# Replacements in a minibinder against a bacterial VOC family protein

A loop proline, with an alanine just before it and two branched hydrophobic residues just after, is the landmark of this site on a bacterial VOC family protein. The binder is a 94-residue minibinder. All structures and binding outcomes here come from computation, and none has been measured.

Target sequence: MSNVSIYLNFMGNAEEAFNYYKKVFKSDFSAPILRMKDIPTQPGMPQLSDAELNKVMHVALPILGGTEIMATDLLESMGHQLIVGNNITISLNPDTKQEADRLYNELAMDGTKNVPPHDEFWGYWGTCKDQFGTQWMFNVSIPTYKK

Starting binder: SMDMKKRELAYEVDWKAKSKRQAKRIARRKALKRFRPVKDIRFRNLPTWGLGRLSLAQASFRIGGYQYFALLFINEDKKGKLSASLVVYKVKLN

This is the structural model for those sequences.
Amino acid sequence: MSNVSIYLNFMGNAEEAFNYYKKVFKSDFSAPILRMKDIPTQPGMPQLSDAELNKVMHVALPILGGTEIMATDLLESMGHQLIVGNNITISLNPDTKQEADRLYNELAMDGTKNVPPHDEFWGYWGTCKDQFGTQWMFNVSIPTYKK
Amino acid sequence: SMDMKKRELAYEVDWKAKSKRQAKRIARRKALKRFRPVKDIRFRNLPTWGLGRLSLAQASFRIGGYQYFALLFINEDKKGKLSASLVVYKVKLN
């Protein structure tokens, strides 16, 4: 089955972010966190510091509908730079307004509240940016006619 | 929930491969033979973000009260020769 996943980049705090997301989304990682130190030494790789060896190589968390969010920590020693932009938002489509409110309250708590979920003509809608810079949108669709 | 510190090595094997595709095919065959109740094991590539000439793939499956995760490491040396290592861990589910 074809699917889509979202891969996020962090600069050293992916584990903190994903432990937070695990609690928000009431889920569990699909495997133990894979760290840089778990990777066999490779030719051409710079010697990583002890701090870098503990950073996240890969973490994956299933969220709404079984869609996975994933992450890695970028490494300054590899010349990586993190630029957090505003052009991507992860759309969450919970089943109820109550769940949309809960997710919004948890994700916006130490971030930017933007627009609390409220009734719009297309649905119950809101948006926030969390404390790690990830942008979220919440939409509960207008109920379709039954039968 | 899974605890990294309580993981146990369940299987480990190394071999030389002709290509990354062959390495994944062989890894799946070896894992299916070793963990017979499982009907399908599919490896998903993970990004390595330029960590040397490493390719990394992961598969997961459950048997009984354990979650298994298989890591396939494929290293390409300077001459283009591929070494493959399959390491499978299990973690007890709570």

That proline is the target's Pro32, and the binder's Met2, Met4 and Phe69 lie against it at the start. Binder strands cover the target's Leu34, Ile39 and Pro40, while a binder loop bearing Trp49 and Leu51 reaches the target's Tyr7, Met57 and Thr72. Each design is built on the incumbent, the best design so far, and compared with it.

## Design 1: R7E

R7E is predicted to be harmless. The binder's loop residue Arg7 forms a salt bridge with the target's Asp38, whereas glutamate finds no lasting partner. The bridge may be worth little, or new contacts elsewhere, including binder Met4 with Asp38, may offset its loss. The starting binder remains the incumbent.

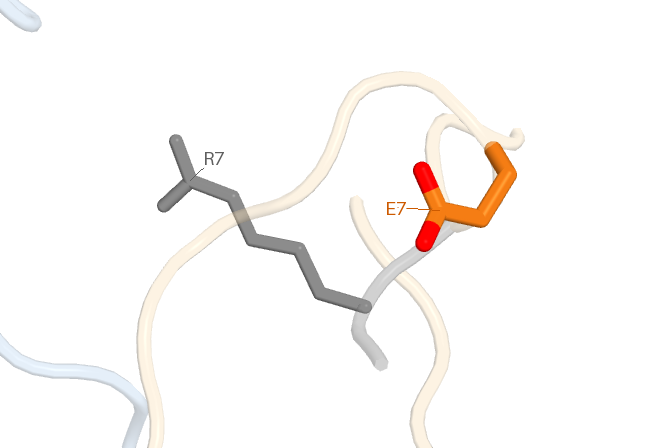
R7E, with the old binder laid onto the new pose and no target residue near enough to draw; close-ups show old side chains gray, new ones orange and target residues blue. These views use one predicted model apiece and draw its polar contacts as dashes; some don't hold up in repeat predictions, and the text doesn't count them.

## Design 2: M2P, Q22E and Q58S

With M2P, Q22E and Q58S, predicted binding is essentially unchanged. Proline in the binder's N-terminal loop keeps methionine's contact with the target's Pro32 but loses Ala31. Binder position 22, in the helix, stays out of contact, and serine at strand position 58 gives up only glancing contacts. The set is not kept.

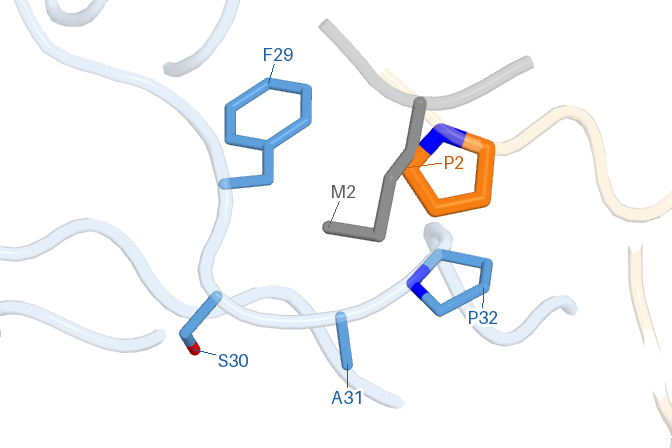
M2P beside the target's Phe29, Ser30, Ala31 and Pro32.

## Design 3: L71R, F73L and V91E

Together, L71R, F73L and V91E are predicted to impair binding. In the incumbent's third strand, Leu71 rests on the target's Leu34 and Phe73 covers its Ile39 and Pro40, while binder Val91 has no regular partner. The new complex cannot be placed reliably, so its contacts are unknown. A charge and a smaller side chain plausibly suit this hydrophobic patch poorly, but no single replacement can be blamed. All are dropped.

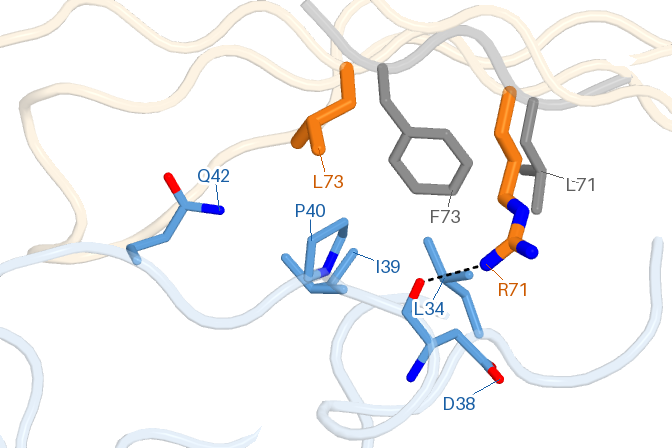
F73L and L71R with the target's Leu34, Asp38, Ile39, Pro40 and Gln42.

## Design 4: R44Q, L54K and L71M

R44Q, L54K and L71M leave the modelled interaction about as strong as before. Binder loop position 44 trades a salt bridge with the target's Glu68 for contact with its Met70. Lysine at strand position 54 leaves the target's Ile39 and Gln42, and methionine at 71 moves from the target's Leu34 to Ile39 and Pro40. The pose shifts, and gains may balance losses. The incumbent stays.

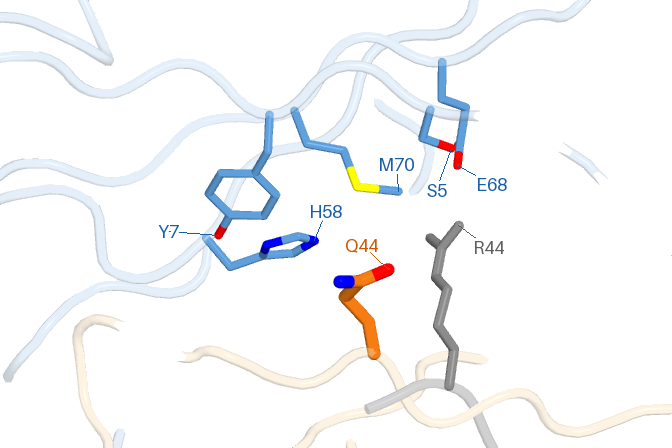
R44Q near the target's Tyr7, His58, Glu68 and Met70.

## Design 5: S1N

S1N is predicted to be neutral. Serine and asparagine at the binder's N-terminus both only graze the target's Asp28, so this polar exchange probably has little to act on. Ser1 is retained.

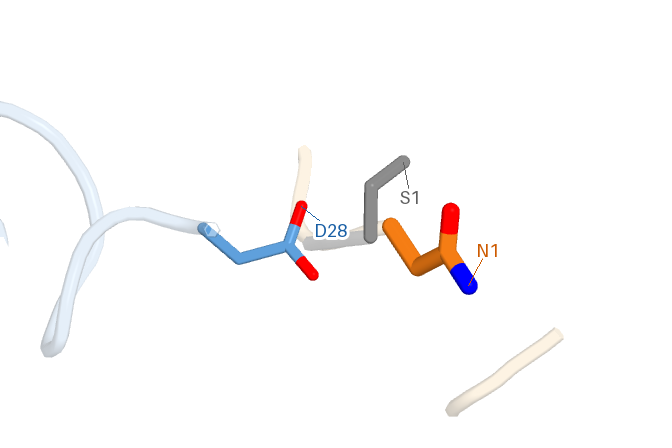
S1N next to the target's Asp28.

## Design 6: W49F

The W49F design is predicted to bind better. Like tryptophan, phenylalanine in this binder loop lies against the target's Tyr7 and Thr72 and keeps a backbone hydrogen bond to its His80, so local contacts do not explain the gain. The pose shifts, however: binder Leu56 reaches the target's Leu34 and binder Leu51 its Met36, while some other contacts lapse. The smaller ring may let the binder settle more comfortably. This design becomes the incumbent.

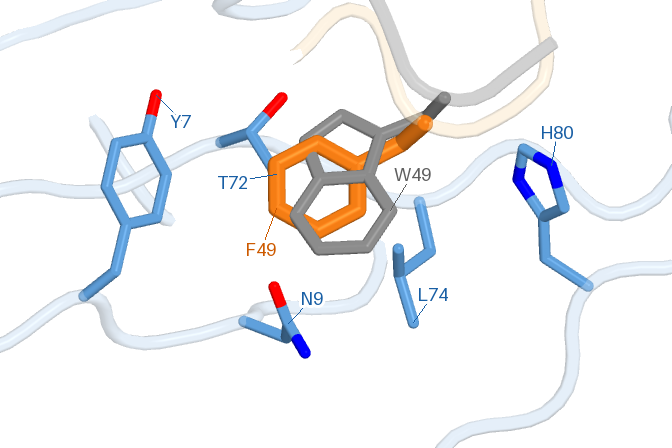
W49F among the target's Tyr7, Asn9, Thr72, Leu74 and His80.

## Design 7: Q22E, Q58E and N75F

The modelled interaction gets stronger with Q22E, Q58E and N75F. Asn75, in the binder's third strand, touches the target's Gln42 and hydrogen-bonds to the backbone of its Pro43. Phenylalanine gives up that bond but spreads across the target's Ile39, Pro40, Gln42 and Met45. Binder Glu22 makes no lasting contact, and Glu58 merely brushes the target's His58. Covering a largely nonpolar loop is the likeliest source of the gain, though N75F is not tested alone. All three enter the incumbent.

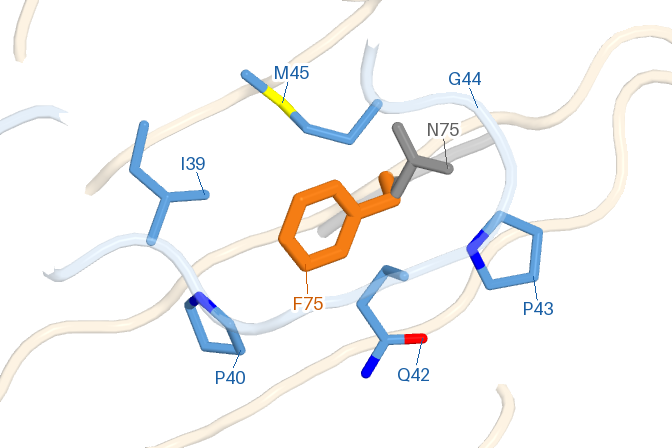
N75F against the target's loop from Ile39 to Met45.

## Design 8: M4F

M4F is predicted to be harmful. The binder's loop residue Met4 contacts the target's Ala31 and Pro32, and phenylalanine keeps both while adding Phe29. The contacts alone do not account for the decline, although a rigid ring may fit less easily than a flexible chain. Met4 stays.

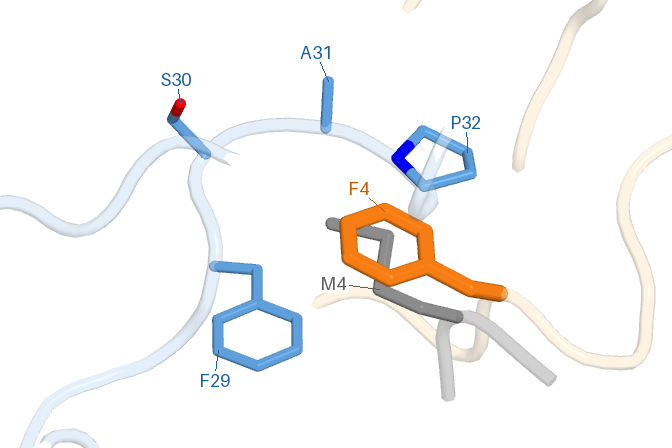
M4F beside the target's Phe29, Ser30, Ala31 and Pro32.

## Design 9: S85L

With S85L, the binder is predicted to bind more weakly. Serine in the binder's fourth strand already touches the target's Pro40, and leucine reaches nothing further. Extra bulk apparently buys nothing here, but the contacts show no clear cause for the loss. Ser85 is kept.

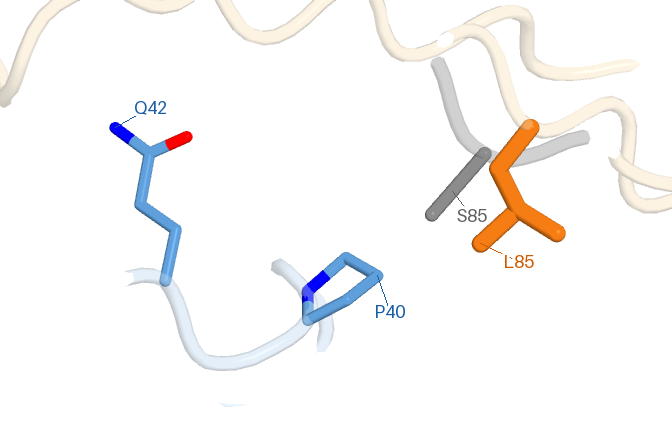
S85L near the target's Pro40 and Gln42.

## Design 10: R7W

R7W is predicted to bind worse. In this incumbent, Arg7 touches the target's Pro32 as well as pairing with its Asp38. Tryptophan loses the bridge and lies along the target's Ser30, Ala31 and Pro32. Elsewhere, binder Met4, Phe49 and Ser85 lose the target's Ala31, Tyr7 and Pro40, respectively. Since R7E also removes the bridge without a predicted cost, albeit in an earlier incumbent, disturbance by the bulky ring is the more likely explanation. Arg7 remains.

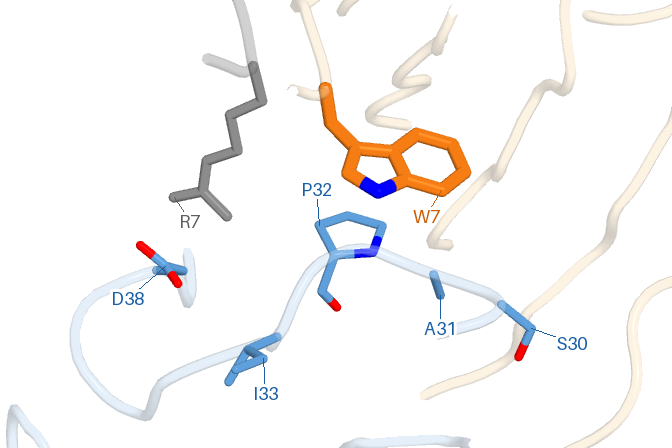
R7W with the target's Ser30, Ala31, Pro32, Ile33 and Asp38.

## Design 11: M4L

M4L makes no appreciable difference to predicted binding. Leucine keeps the target's Ala31 and Pro32 and adds Phe29, just as phenylalanine does. The same partners with a different outcome suggest that side-chain shape matters here, with aliphatic chains fitting better than a ring. The incumbent is unchanged.

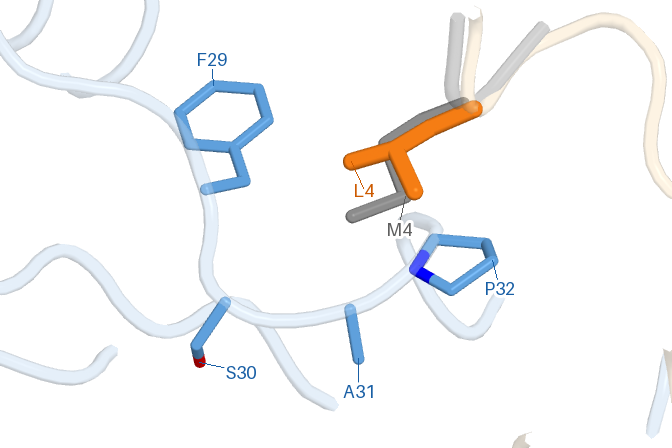
M4L beside the target's Phe29, Ser30, Ala31 and Pro32.

## Design 12: M4K, L46R and F69Y

The modelled interaction gets weaker with M4K, L46R and F69Y. Binder Lys4 loses contact with the target's Ala31 and Pro32, while tyrosine at strand position 69 keeps both. Arginine at loop position 46 still touches the target's His58 and pairs with its Glu68, but binder Arg44 loses its own bridge to that glutamate. Binder Asp3 also comes near the like-charged target Glu15. Lost nonpolar contact and repulsion could both contribute. None of the replacements is kept.

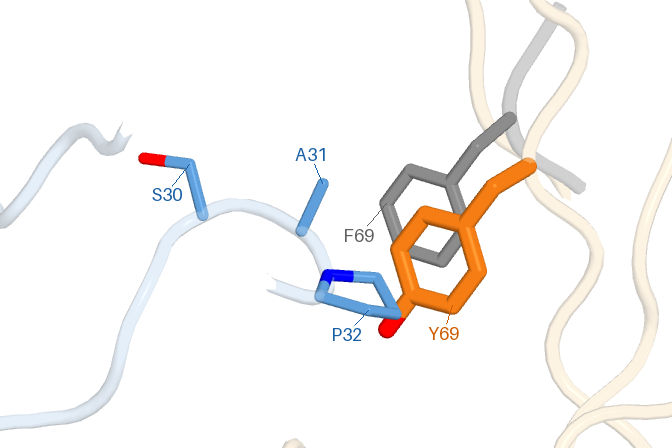
F69Y next to the target's Ser30, Ala31 and Pro32.

## Design 13: L51F

L51F is predicted to bind about as well as the incumbent. The binder's Leu51 sits among the target's Met45, Met57 and Met78. Phenylalanine also reaches the target's Met36, Ile39, Leu48 and Leu75, while binder Leu56 loses Met57. This hydrophobic pocket seems to accept the ring without rewarding it, so Leu51 stays.

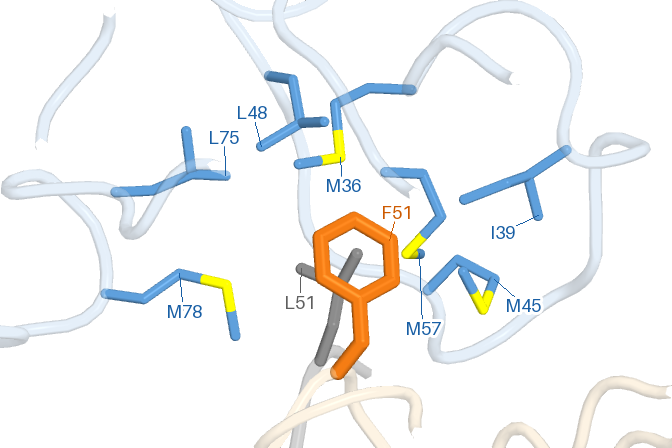
L51F among the target's Met36, Ile39, Met45, Leu48, Met57, Leu75 and Met78.

## Design 14: V38F

Predicted binding holds steady with V38F. Neither side chain at this binder loop position engages the target, which probably explains the indifference. The replacement is not adopted.

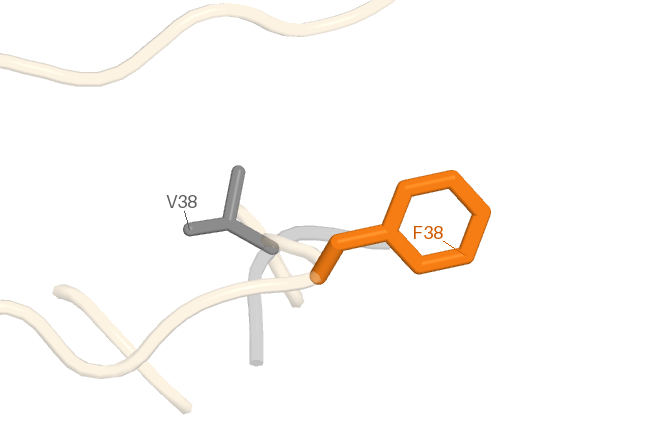
V38F, with no target residue near enough to draw.

## Design 15: E76R

E76R is predicted to be harmless. The charge reversal falls in the binder's third strand, where neither residue has a lasting target partner. Binder Leu51 loses the target's Met45 and Met78 without evident cost. Glu76 is retained.

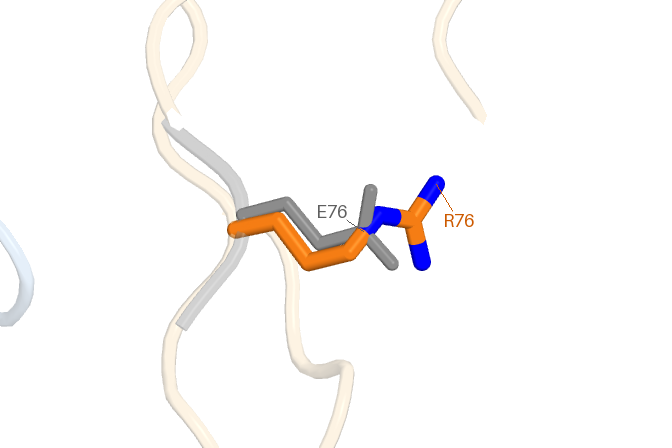
E76R, with no target residue within drawing distance.

## Design 16: F69M, F73Y and Y89F

The design with F69M, F73Y and Y89F is predicted to bind far more weakly. Binder Met69 only skims the target's Ala31, where phenylalanine covers Ala31 and Pro32. Tyr73 keeps the target's Ile39 and Pro40 and adds a hydrogen bond to its Asp38 backbone. Phe89, in the binder's fourth strand, loses tyrosine's faint contact with Asp38. The pose shifts, and binder Phe49 and Leu56 part from the target's Tyr7 and Leu34. Losing the ring over Pro32 is a plausible cause, but it is not isolated. The incumbent stands.

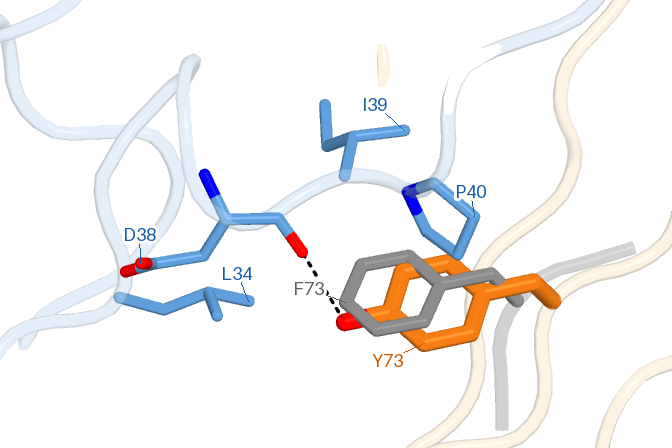
F73Y with the target's Leu34, Asp38, Ile39 and Pro40.

## Design 17: R7K, F49E and F75Q

R7K, F49E and F75Q together are predicted to impair binding. Binder Lys7 keeps the target's Pro32 but not the Asp38 bridge, and Glu49 abandons the target's Tyr7 and Thr72. Gln75 hydrogen-bonds to the target's Pro40 backbone and touches Gln42, but leaves Ile39 and Met45 uncovered. Polar side chains probably substitute poorly for the two rings, though their shares cannot be separated. The set is dropped.

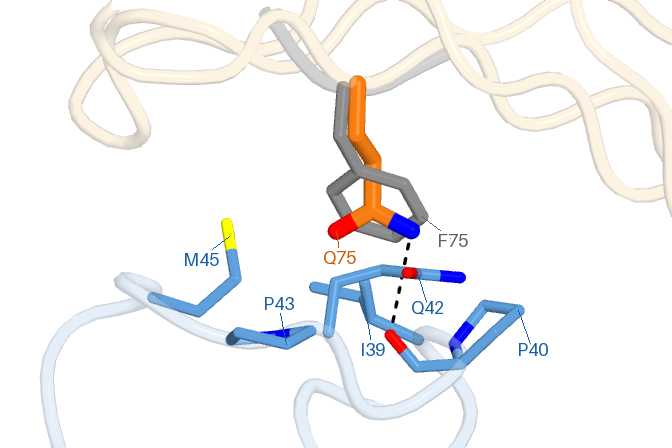
F75Q near the target's Ile39, Pro40, Gln42, Pro43 and Met45.

## Design 18: Y89W

With Y89W, the binder is predicted to bind more tightly. Tyr89 only grazes the target's Asp38, whereas tryptophan lies against its Pro32, Leu34 and Asp38. Binder Arg7 also gains a hydrogen bond to the target's Ile33 backbone. The larger ring appears to cover nonpolar surface that tyrosine misses. This design becomes the incumbent.

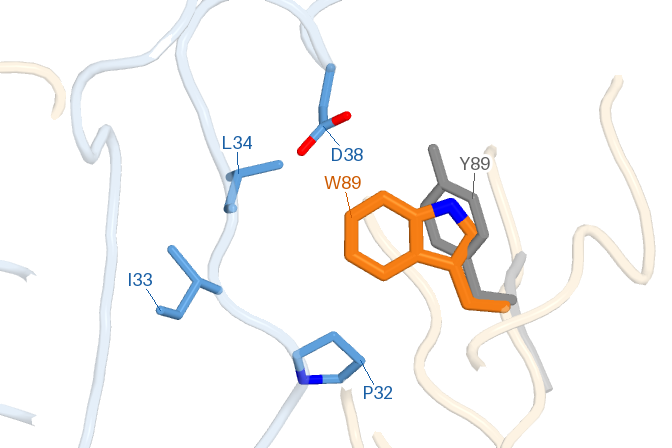
Y89W against the target's Pro32, Ile33, Leu34 and Asp38.

## The resulting binder

The best design overall carries Q22E, W49F, Q58E, N75F and Y89W. It is predicted to bind far better than the starting binder, and its interface is modelled with confidence.

Final binder: SMDMKKRELAYEVDWKAKSKREAKRIARRKALKRFRPVKDIRFRNLPTFGLGRLSLAEASFRIGGYQYFALLFIFEDKKGKLSASLVVWKVKLN

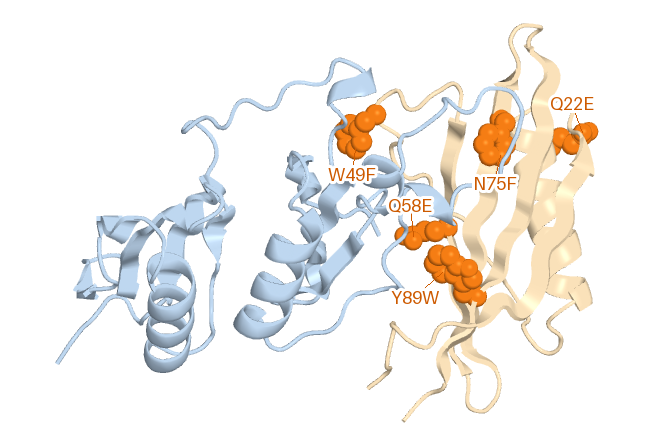
The whole final complex, with the target pale blue, the binder pale orange and side chains that differ from the start as orange spheres.

## What this target wants from a binder

The predictions favor a hydrophobic binder face, rich in aromatic rings, across the target's stretch from Ala31 to Met45. Binder Trp89 covers the target's Pro32 and Leu34, supported by Phe69 and Leu71, while binder Phe73 and Phe75 cover the target's Ile39 and Pro40. At binder position 49, phenylalanine is preferred to tryptophan against the target's Tyr7 and Thr72. These preferences are best established at positions 49 and 89, where single replacements isolate the gain.

Methionine or leucine suits binder position 4, leucine or phenylalanine suits 51, and serine is preferred to leucine at 85. Binder Arg7 and Arg44 pair with the target's Asp38 and Glu68, but designs lacking either bridge can hold their predicted binding.

The predictions argue against phenylalanine at binder position 4 and tryptophan at 7. Less certainly, because those replacements come in groups, they argue against charges at 4, 49 and 71 and against removing the rings at 69, 73 and 75. Added contacts alone are a poor guide: bulk is favored where it appears to cover open nonpolar surface without unsettling its neighbors.